Reading a nanobody interface on a cupin type-2 domain-containing protein, one substitution at a time

The target is a cupin type-2 domain-containing protein from Bacteroidota, and the binder is a nanobody (VHH); residues are numbered sequentially along each chain shown.

Target sequence: MENKPLDNVFDAPGWDKIKEYYETLIEKPGFRIEKIMSSGHTSPAEGWYDQNENETVILLKGHAVIEFEKDRRVEMKTGDVLTIYAHELHKVVFTSVDPECVWVAVFWN

Starting nanobody, the first parent sequence: QVQLVESGGGLVQAGGSLRLSCAASGRTSSIIIYGWFRQAPGKERDIVAAINVDTGNTYYADSVKGRFTISRDNAKNTVYLQMNSLKPEDTAVYYCNAAYVNPETGSRRASWGQGTQVTVSS

Predicted starting complex, target first:
């Protein structure tokens, strides 16, 4: 019998919270799943993310705010799911520190 | 390295107002976010409001939007929570929170105040 290893999205051994933690869980052509952990990290004050992929993001722990153009803000709590389509300009303007944020992001085309 | 002291709690009738204050001391220049949390008996501590120091961006829990306002006075290193149209379900211990960056390592940490009781009577 083959052993099937288990990972846990809430585990980040050795994460010192200096930078966001990133881990690719699966990557295939046109598709990837990332685990992300944030603790007060936000996007730079100037500039927007403008990405070629669609992104469906799930907030598993913590609280966050994502800003879109024209001061449109989406406040996310634990359990919330948000899809950001390709070229939708966005940035992260708040992530909680205690508790930290745990995200799973699916990038797709 | 950051100490927080809350004040302004008390007993108030439903529909009334209170203003909570939180004075920060110590390495206050390293603070990146101030927050207010609350905990009712038998419940988990939950976020009420937060403000980013550099940008002024705010977060509010759905249950308090339009009724509560977080603000700060940089000169006094003080953050406030203005609570209007209070309801009995707002009864809780309110905690001030400050997230800060250790300037030597860049690591993020949080400090908590001791809490102040808010009781809203019917």
């Amino acid at each position: 019998m083959e052993n099937k290893p288990l990972d846990n999205v809430f585990d980040a051994p050795g994460w010192d919270k200096i930078k966001e933690y990133y881990e690719t869980l699966i990557e295939k052509p046109g598709f990837r799943i990332e685990k992300i952990m944030s603790s007060g990290h936000t996007s730079p004050a100037e500039g927007w993310y403008d990405q070629n992929e669609n992104e469906t993001v799930i907030l598993l722990k913590g609280h966050a705010v994502i800003e879109f153009e024209k001061d449109r803000r989406v406040e996310m709590k634990t359990g919330d799911v948000l899809t950001i389509y390709a070229h939708e300009l966005h940035k992260v303007v708040f992530t909680s520190v205690d508790p930290e944020c745990v995200w799973v992001a699916v990038f797709w085309n | 390295q950051v100490q927080l002291v809350e004040s302004g709690g008390g007993l108030v009738q439903a529909g009334g107002s209170l203003r909570l204050s939180c004075a920060a001391s110590g390495r206050t220049s390293s603070i990146i976010i101030y927050g207010w949390f609350r905990q009712a008996p038998g419940k988990e501590r939950d976020i009420v409001a937060a403000i980013n120091v550099d940008t002024g961006n705010t977060y509010y829990a759905d249950s308090v939007k339009g009724r509560f306002t977080i603000s700060r006075d940089n000169a006094k290193n003080t953050v406030y929570l203005q609570m209007n149209s209070l309801k009995p379900e707002d009864t809780a211990v309110y905690y001030c929170n400050a997230a800060y960056v250790n300037p030597e390592t860049g690591s993020r940490r949080a400090s908590w105040g001791q809490g102040t009781q808010v009781t809203v009577s019917s």

Every structure and every outcome below is a structure prediction model's opinion of the interface, computed and never measured at the bench.

The first variant is A99V. A99 sits in CDR3 of the nanobody, where its small side chain rests against V97 of the target. Valine keeps the nonpolar character and adds bulk. The variant underperforms the parent sequence in silico by a wide margin, and the parent is kept. With V99 in place, the model no longer settles on a placement of the binder that can be trusted. Since the two side chains differ mainly in size, a likely reason is that there is little spare room beside the target's V97.

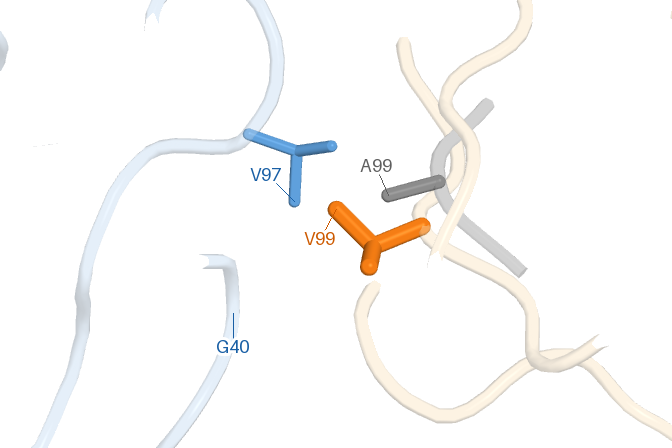
A99V in close-up, with the old side chain in gray, the new one in orange and the target's G40 and V97 in blue. Here and below, any dashes link polar atoms that lie close in one sampled model; a bond that most other predictions lack is treated as absent in the text.

Next comes N52D, made on the same parent. N52 is in CDR2 and makes only light contact with the target's T42 and V93. Aspartate is almost the same size as asparagine but carries a negative charge. This substitution is expected to hurt binding badly, so N52 stays. Again no reliable placement emerges, which leaves no new contacts to read. Size hardly changes here, so the added charge is the natural suspect: neither T42 nor V93 carries a positive charge to balance it.

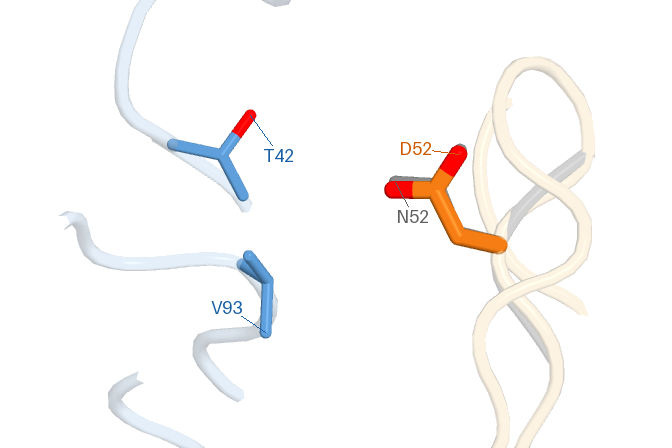
N52D in close-up, the variant laid onto the earlier design's pose, with the target's T42 and V93 drawn.

The next variant joins two substitutions, I33Q+T105D. I33, in CDR1, lies against the target's F94. T105, in CDR3, just grazes the target's I18. One change swaps a greasy side chain for a polar one, and the other introduces a negative charge. Together they outperform the parent sequence in silico, and both are carried forward. Q33 still lies against F94, and its side chain now hydrogen-bonds to the backbone of the target's T95. D105 touches I18 as lightly as T105 did. Elsewhere, the binder's R108 gains a hydrogen bond to H41 and A110 comes to rest on D98, while S107 loses its bond to the backbone of D16. The binder's D62 also no longer sits close to the like-charged E75. The new bond from Q33 is a plausible contributor, but this variant alone cannot divide the credit between the two changes.

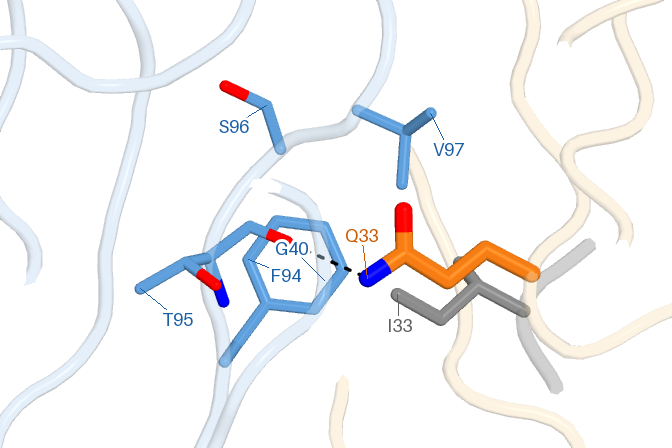
I33Q in close-up, with the target's G40, F94, T95, S96 and V97 drawn.

R109K is tried on the new parent. R109, in CDR3, makes slight contact with the target's V97. Lysine keeps the positive charge on a differently shaped side chain. The variant outperforms its parent in silico, and K109 is carried forward. Yet K109 itself has no lasting contact with the target. The differences appear at its neighbors: the binder's I32 now lies against V97, and Q33 both touches V97 and hydrogen-bonds to its backbone. In exchange, R108 gives up its hydrogen bonds to H41 and to the backbone of I18. The benefit may therefore be indirect, and the contacts do not fully explain it.

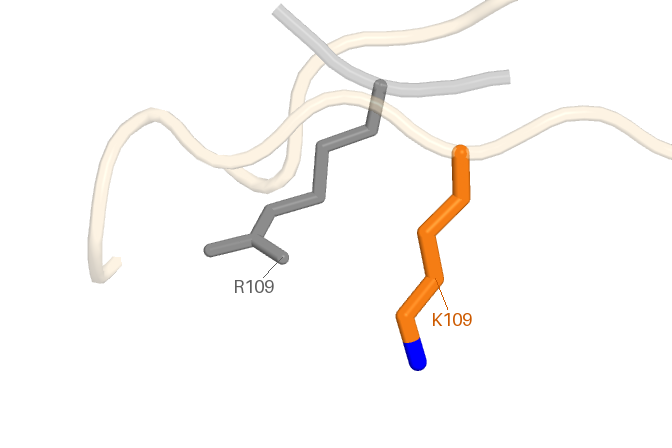
R109K in close-up, where no target residue is close enough to be drawn.

Q33V returns to CDR1. In the current parent, Q33 touches the target's F94 and V97 and hydrogen-bonds to the backbone of T95 and V97. Valine is nonpolar and shorter. The prediction turns sharply against this variant, which underperforms by a wide margin, and Q33 is kept. The model finds no dependable pose for V33. The simplest inference is that valine's side chain cannot form hydrogen bonds, so both links to the target's backbone would be lost.

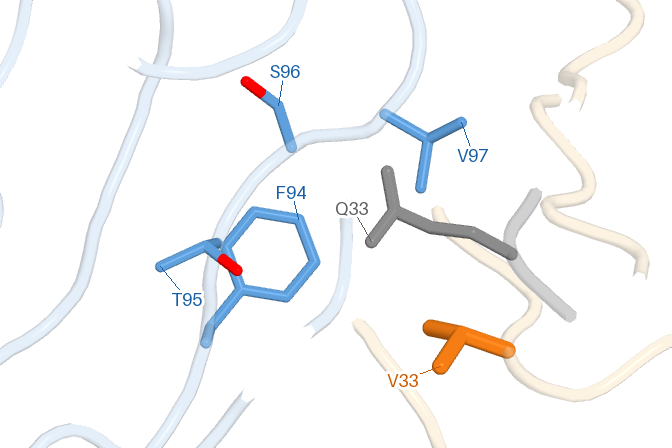
Q33V in close-up, with the target's F94, T95, S96 and V97 drawn.

I51L is about as conservative as a substitution can be. I51, in CDR2, has only passing contact with the target's F94, and leucine is equally nonpolar and nearly the same size, with its branch in a different place. Even so, the variant is expected to hurt binding severely, and I51 remains. L51 has no steady contact of its own, and the whole binder shifts on the target. In the new pose, the binder's F37 meets F94, I47 reaches E75, and D46 forms a salt bridge with K77. What disappears is the contact of I32 and Q33 with V97, including the hydrogen bond from Q33. Side-chain shape may matter here, though the contacts do not show why so mild a change would move the binder.

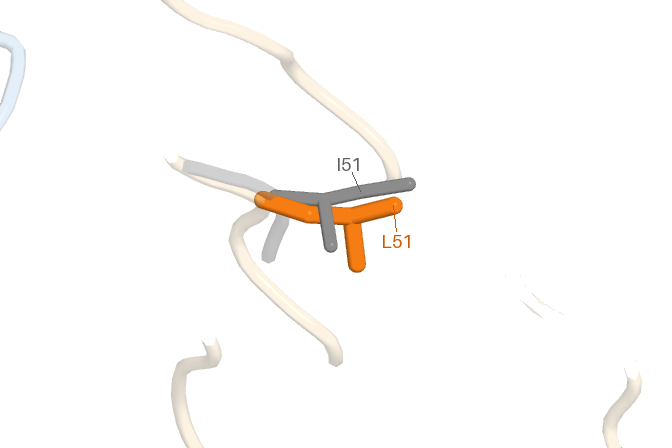
I51L in close-up, the old binder laid onto the new pose, with no target residue close enough to be drawn.

The following variant pairs Q33N with Y59W. Q33 has the contacts just described. Y59, in CDR2, is the broadest contact point so far, touching the target's H63, V65, E75 and F94. Asparagine is a shorter version of glutamine, and tryptophan is a larger aromatic than tyrosine. The pair underperforms the parent sequence in silico, and neither substitution is kept. W59 holds all of Y59's contacts, adds K77 and hydrogen-bonds to the backbone of M76. N33 keeps F94 and the bond to the backbone of T95 but loses V97 entirely. The binder's I32 also moves from V97 to G40, and K65 loses its contact with E75. New hydrogen bonds from R108 to the backbone of I18 and from W112 to D98 do not make up the difference. The shorter reach of asparagine is one possible cause, but two changes were made at once.

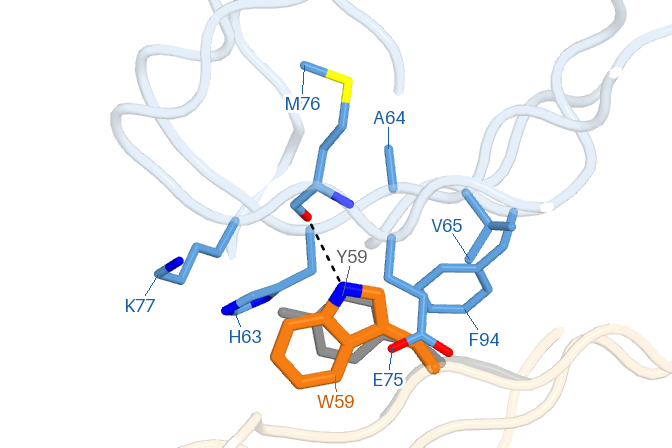
Y59W in close-up, with the target's H63, A64, V65, E75, M76, K77 and F94 drawn.

Q33N on its own helps to separate them. It starts from the same parent, with Q33 bonded to the backbone of T95 and V97 and Y59 left as tyrosine. This single substitution underperforms by a wide margin, a heavier predicted loss than the pair suffered, and Q33 is retained. No trustworthy pose is found. Asparagine has the same polar group as glutamine on a shorter side chain, so length appears to matter at this position as well as polarity. The comparison also hints that W59 softens the damage done by N33, although W59 has not been tested beside Q33.

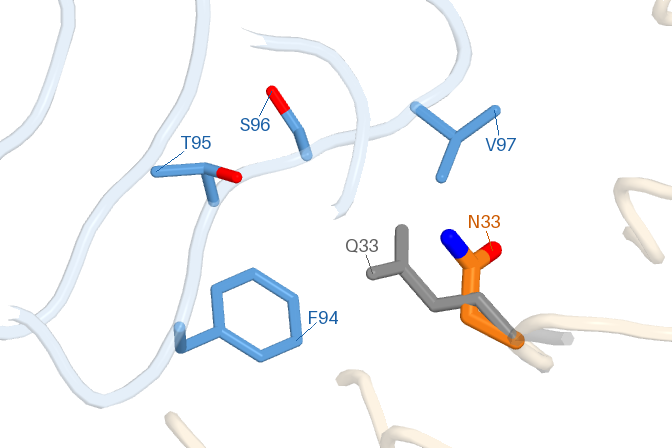
Q33N in close-up, the variant laid onto the earlier design's pose, with the target's F94, T95, S96 and V97 drawn.

G106Y places a large aromatic side chain in CDR3, where G106 has only slight contact with the target's D16. The variant is expected to hurt binding strongly, and the glycine stays. Y106 gains little for its size, making light contact with D16 and K17 while the binder shifts its pose. I47 picks up E75 and F94, and D46 forms a salt bridge with K77, but I32 and Q33 lose V97. The likely reason is bulk: a side chain this large may not fit without displacing the binder.

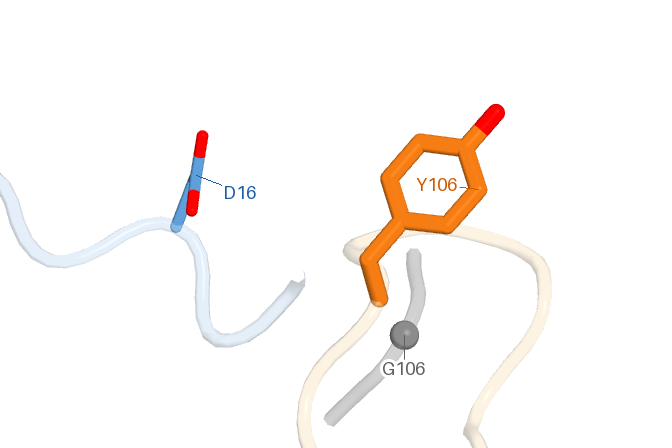
G106Y in close-up, with the target's D16 drawn.

Y59I tests the broad CDR2 contact directly. Y59 touches H63, V65, E75 and F94 of the target; isoleucine is nonpolar but smaller, with neither an aromatic ring nor a hydroxyl. The variant underperforms the parent sequence in silico, and Y59 is kept. The pose shifts, leaving I59 against V65, V93 and F94 and out of touch with H63 and E75. The binder's I47 gains F94 and A110 gains V97, while I32 and Q33 again lose V97. A smaller, non-aromatic side chain probably covers this mixed surface less well.

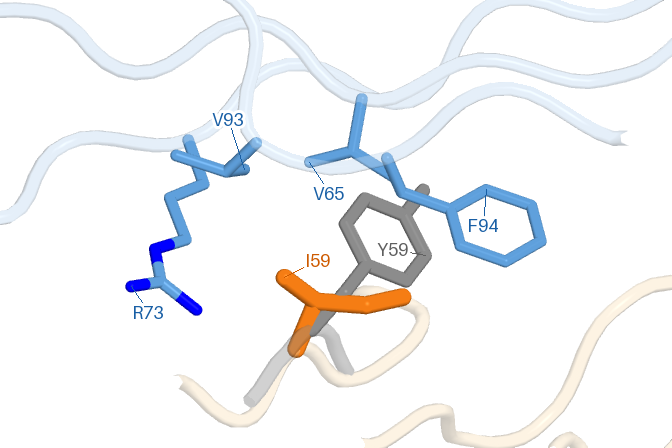
Y59I in close-up, the old binder laid onto the new pose, with the target's V65, R73, V93 and F94 drawn.

N52F revisits the CDR2 position where aspartate was tried. In the current parent, N52 rests against the target's F94, and phenylalanine would set one aromatic ring near another. The substitution underperforms by a wide margin in silico, so the asparagine is retained. The model offers no pose worth relying on. Phenylalanine is both much larger than asparagine and nonpolar, and the space beside F94 may not accommodate it.

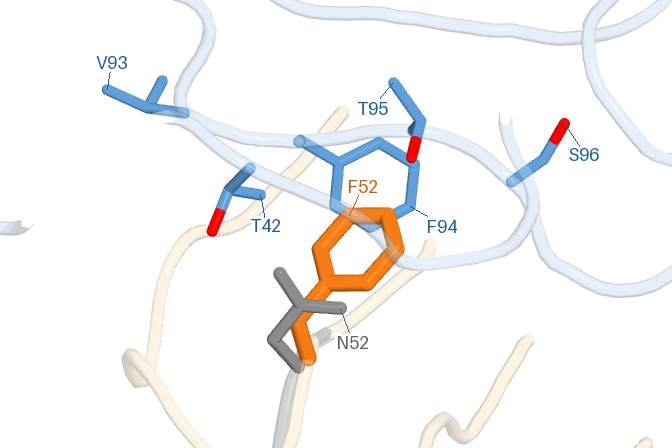
N52F in close-up, the variant laid onto the earlier design's pose, with the target's T42, V93, F94, T95 and S96 drawn.

A110I enlarges a small CDR3 side chain. A110 lies against the target's D98, and isoleucine extends the same nonpolar character. This variant outperforms the parent sequence in silico, and I110 is carried forward. I110 keeps the contact with D98, and nearby the binder's N97 gains a hydrogen bond to the same target residue. A plausible reading is that this spot, unlike the one at A99, has room for a larger nonpolar side chain.

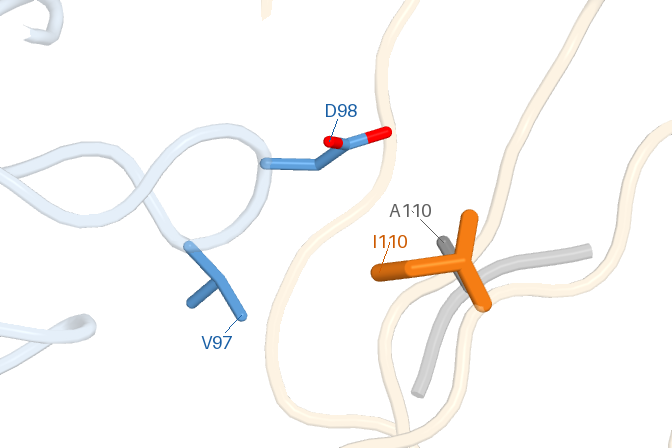
A110I in close-up, with the target's V97 and D98 drawn.

With I110 in the parent, Y59I is tried again. Y59 still touches H63, V65, E75 and F94. The variant underperforms once more, and Y59 stays. This time I59 keeps H63 and F94 but loses V65 and E75, and the neighboring K65 of the binder loses its contact with E75. The details differ from the earlier attempt, but the inference is the same: isoleucine covers less of this surface than tyrosine does.

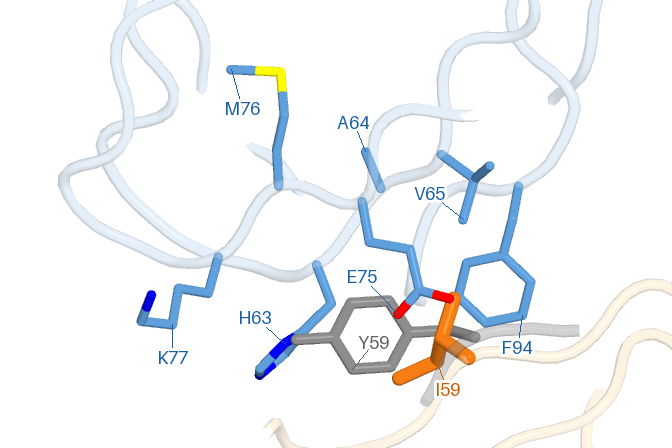
Y59I in close-up on the newer parent, with the target's H63, A64, V65, E75, M76, K77 and F94 drawn.

Y59N replaces the same tyrosine with a small polar side chain. The contacts at stake are again H63, V65, E75 and F94. This variant is expected to hurt binding far more than a modest loss would, and it is set aside. No reliable placement remains. Asparagine has neither the ring nor the nonpolar bulk to replace what Y59 provides.

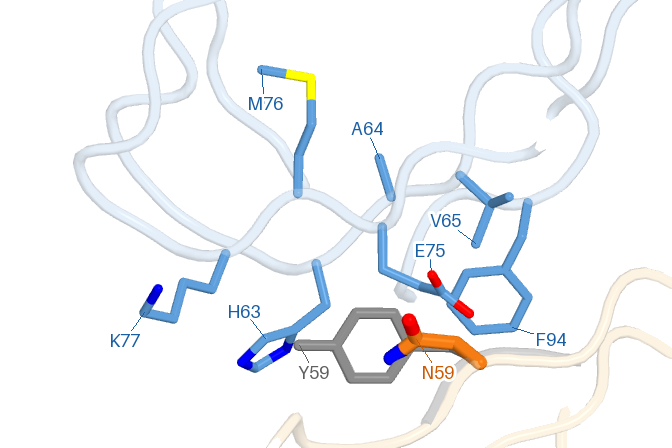
Y59N in close-up, the variant laid onto the earlier design's pose, with the target's H63, A64, V65, E75, M76, K77 and F94 drawn.

D105E lengthens an acidic side chain in CDR3. D105 has only faint contact with the target's D16, and glutamate keeps the negative charge. The prediction is essentially level with the parent sequence, so D105 is left in place. E105 makes no steady contact with the target. With the charge unchanged and so little contact to lose, a neutral result is unsurprising.

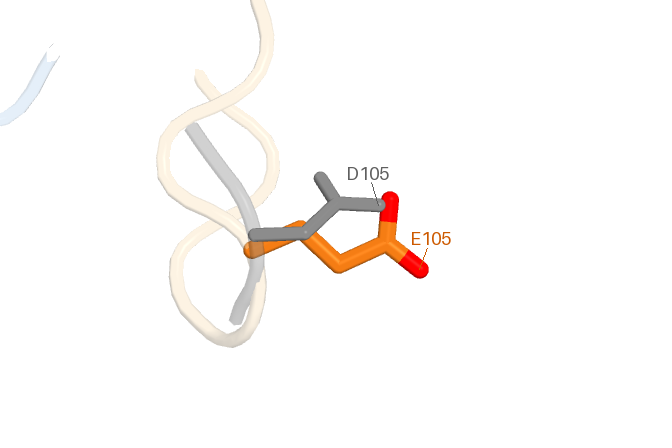
D105E in close-up, where no target residue is close enough to be drawn.

R108A strips a CDR3 side chain down to almost nothing. R108 touches the target's K17 and V97 and hydrogen-bonds to S39, both to its side chain and to its backbone. The variant underperforms by a wide margin in silico, and R108 is kept. The model cannot place the binder with any assurance. Alanine's side chain can neither form those hydrogen bonds nor reach as far, which is reason enough to expect a loss.

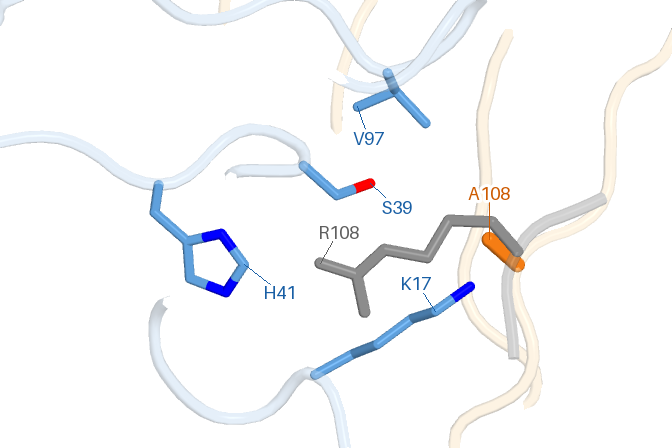
R108A in close-up, the variant laid onto the earlier design's pose, with the target's K17, S39, H41 and V97 drawn.

Y59R puts a long, positively charged side chain where Y59 meets H63, V65, E75 and F94. The presence of E75 might seem to favor it. The variant nevertheless underperforms by a wide margin, and the tyrosine remains. No dependable pose is found, so whether R59 would pair with E75 cannot be read. Arginine is long enough to reach but lacks an aromatic ring, and its charge may suit the nonpolar V65 and F94 poorly.

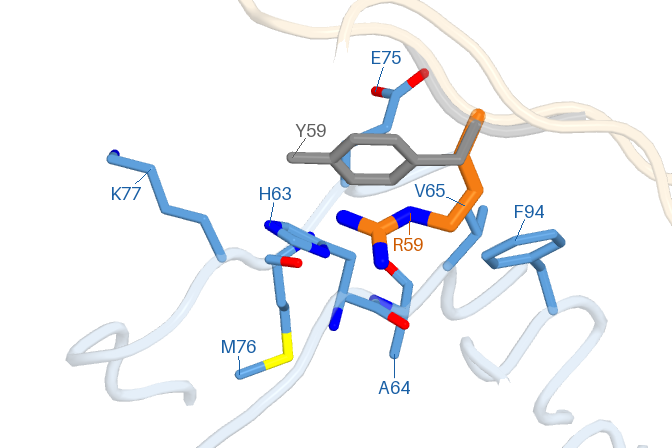
Y59R in close-up, the variant laid onto the earlier design's pose, with the target's H63, A64, V65, E75, M76, K77 and F94 drawn.

The best design overall is therefore the parent carrying I33Q, T105D, R109K and A110I. It outperforms the starting nanobody in silico by a wide margin, though the model's confidence in its interface is only moderate.

Final nanobody: QVQLVESGGGLVQAGGSLRLSCAASGRTSSIIQYGWFRQAPGKERDIVAAINVDTGNTYYADSVKGRFTISRDNAKNTVYLQMNSLKPEDTAVYYCNAAYVNPEDGSRKISWGQGTQVTVSS

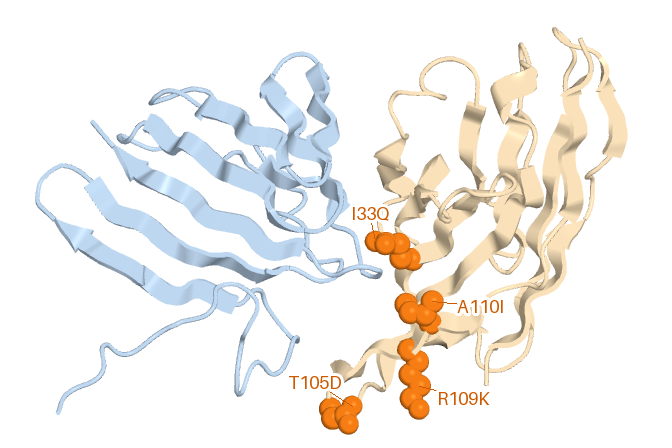
The whole final complex, with the target in pale blue, the binder in pale orange and the side chains that differ from the start shown as orange spheres.

Taken together, the predictions favor a binder that meets the target's F94 to D98 stretch with a precise mix of polar and nonpolar side chains. Position 33 of the binder wants glutamine, long enough and polar enough to bond to the backbone of T95 and V97; valine and the shorter asparagine both do badly. Position 59 wants a broad aromatic: tyrosine spans H63, V65, E75 and F94, while isoleucine, asparagine and arginine all lose ground. Tryptophan there remains open, having been tried only alongside Q33N. Position 108 appears to need arginine, for its reach and its hydrogen bonds to S39.

Small side chains are favored at 99 and 106, where the larger ones tried are predicted to be costly, and position 52 tolerates neither a negative charge nor a large aromatic ring. Position 51 favors isoleucine even over leucine, for reasons the contacts leave unclear. Position 110, beside D98, benefits from a larger nonpolar side chain. Lysine at 109 is favored over arginine, probably through indirect effects. At 105, aspartate and glutamate are interchangeable, and the acid's own value is unproven because it arrived together with Q33. For this target, then, the predictions favor protecting Q33, Y59 and R108 first, adding bulk only where there is room for it, and avoiding changes that cost the binder its contact with V97.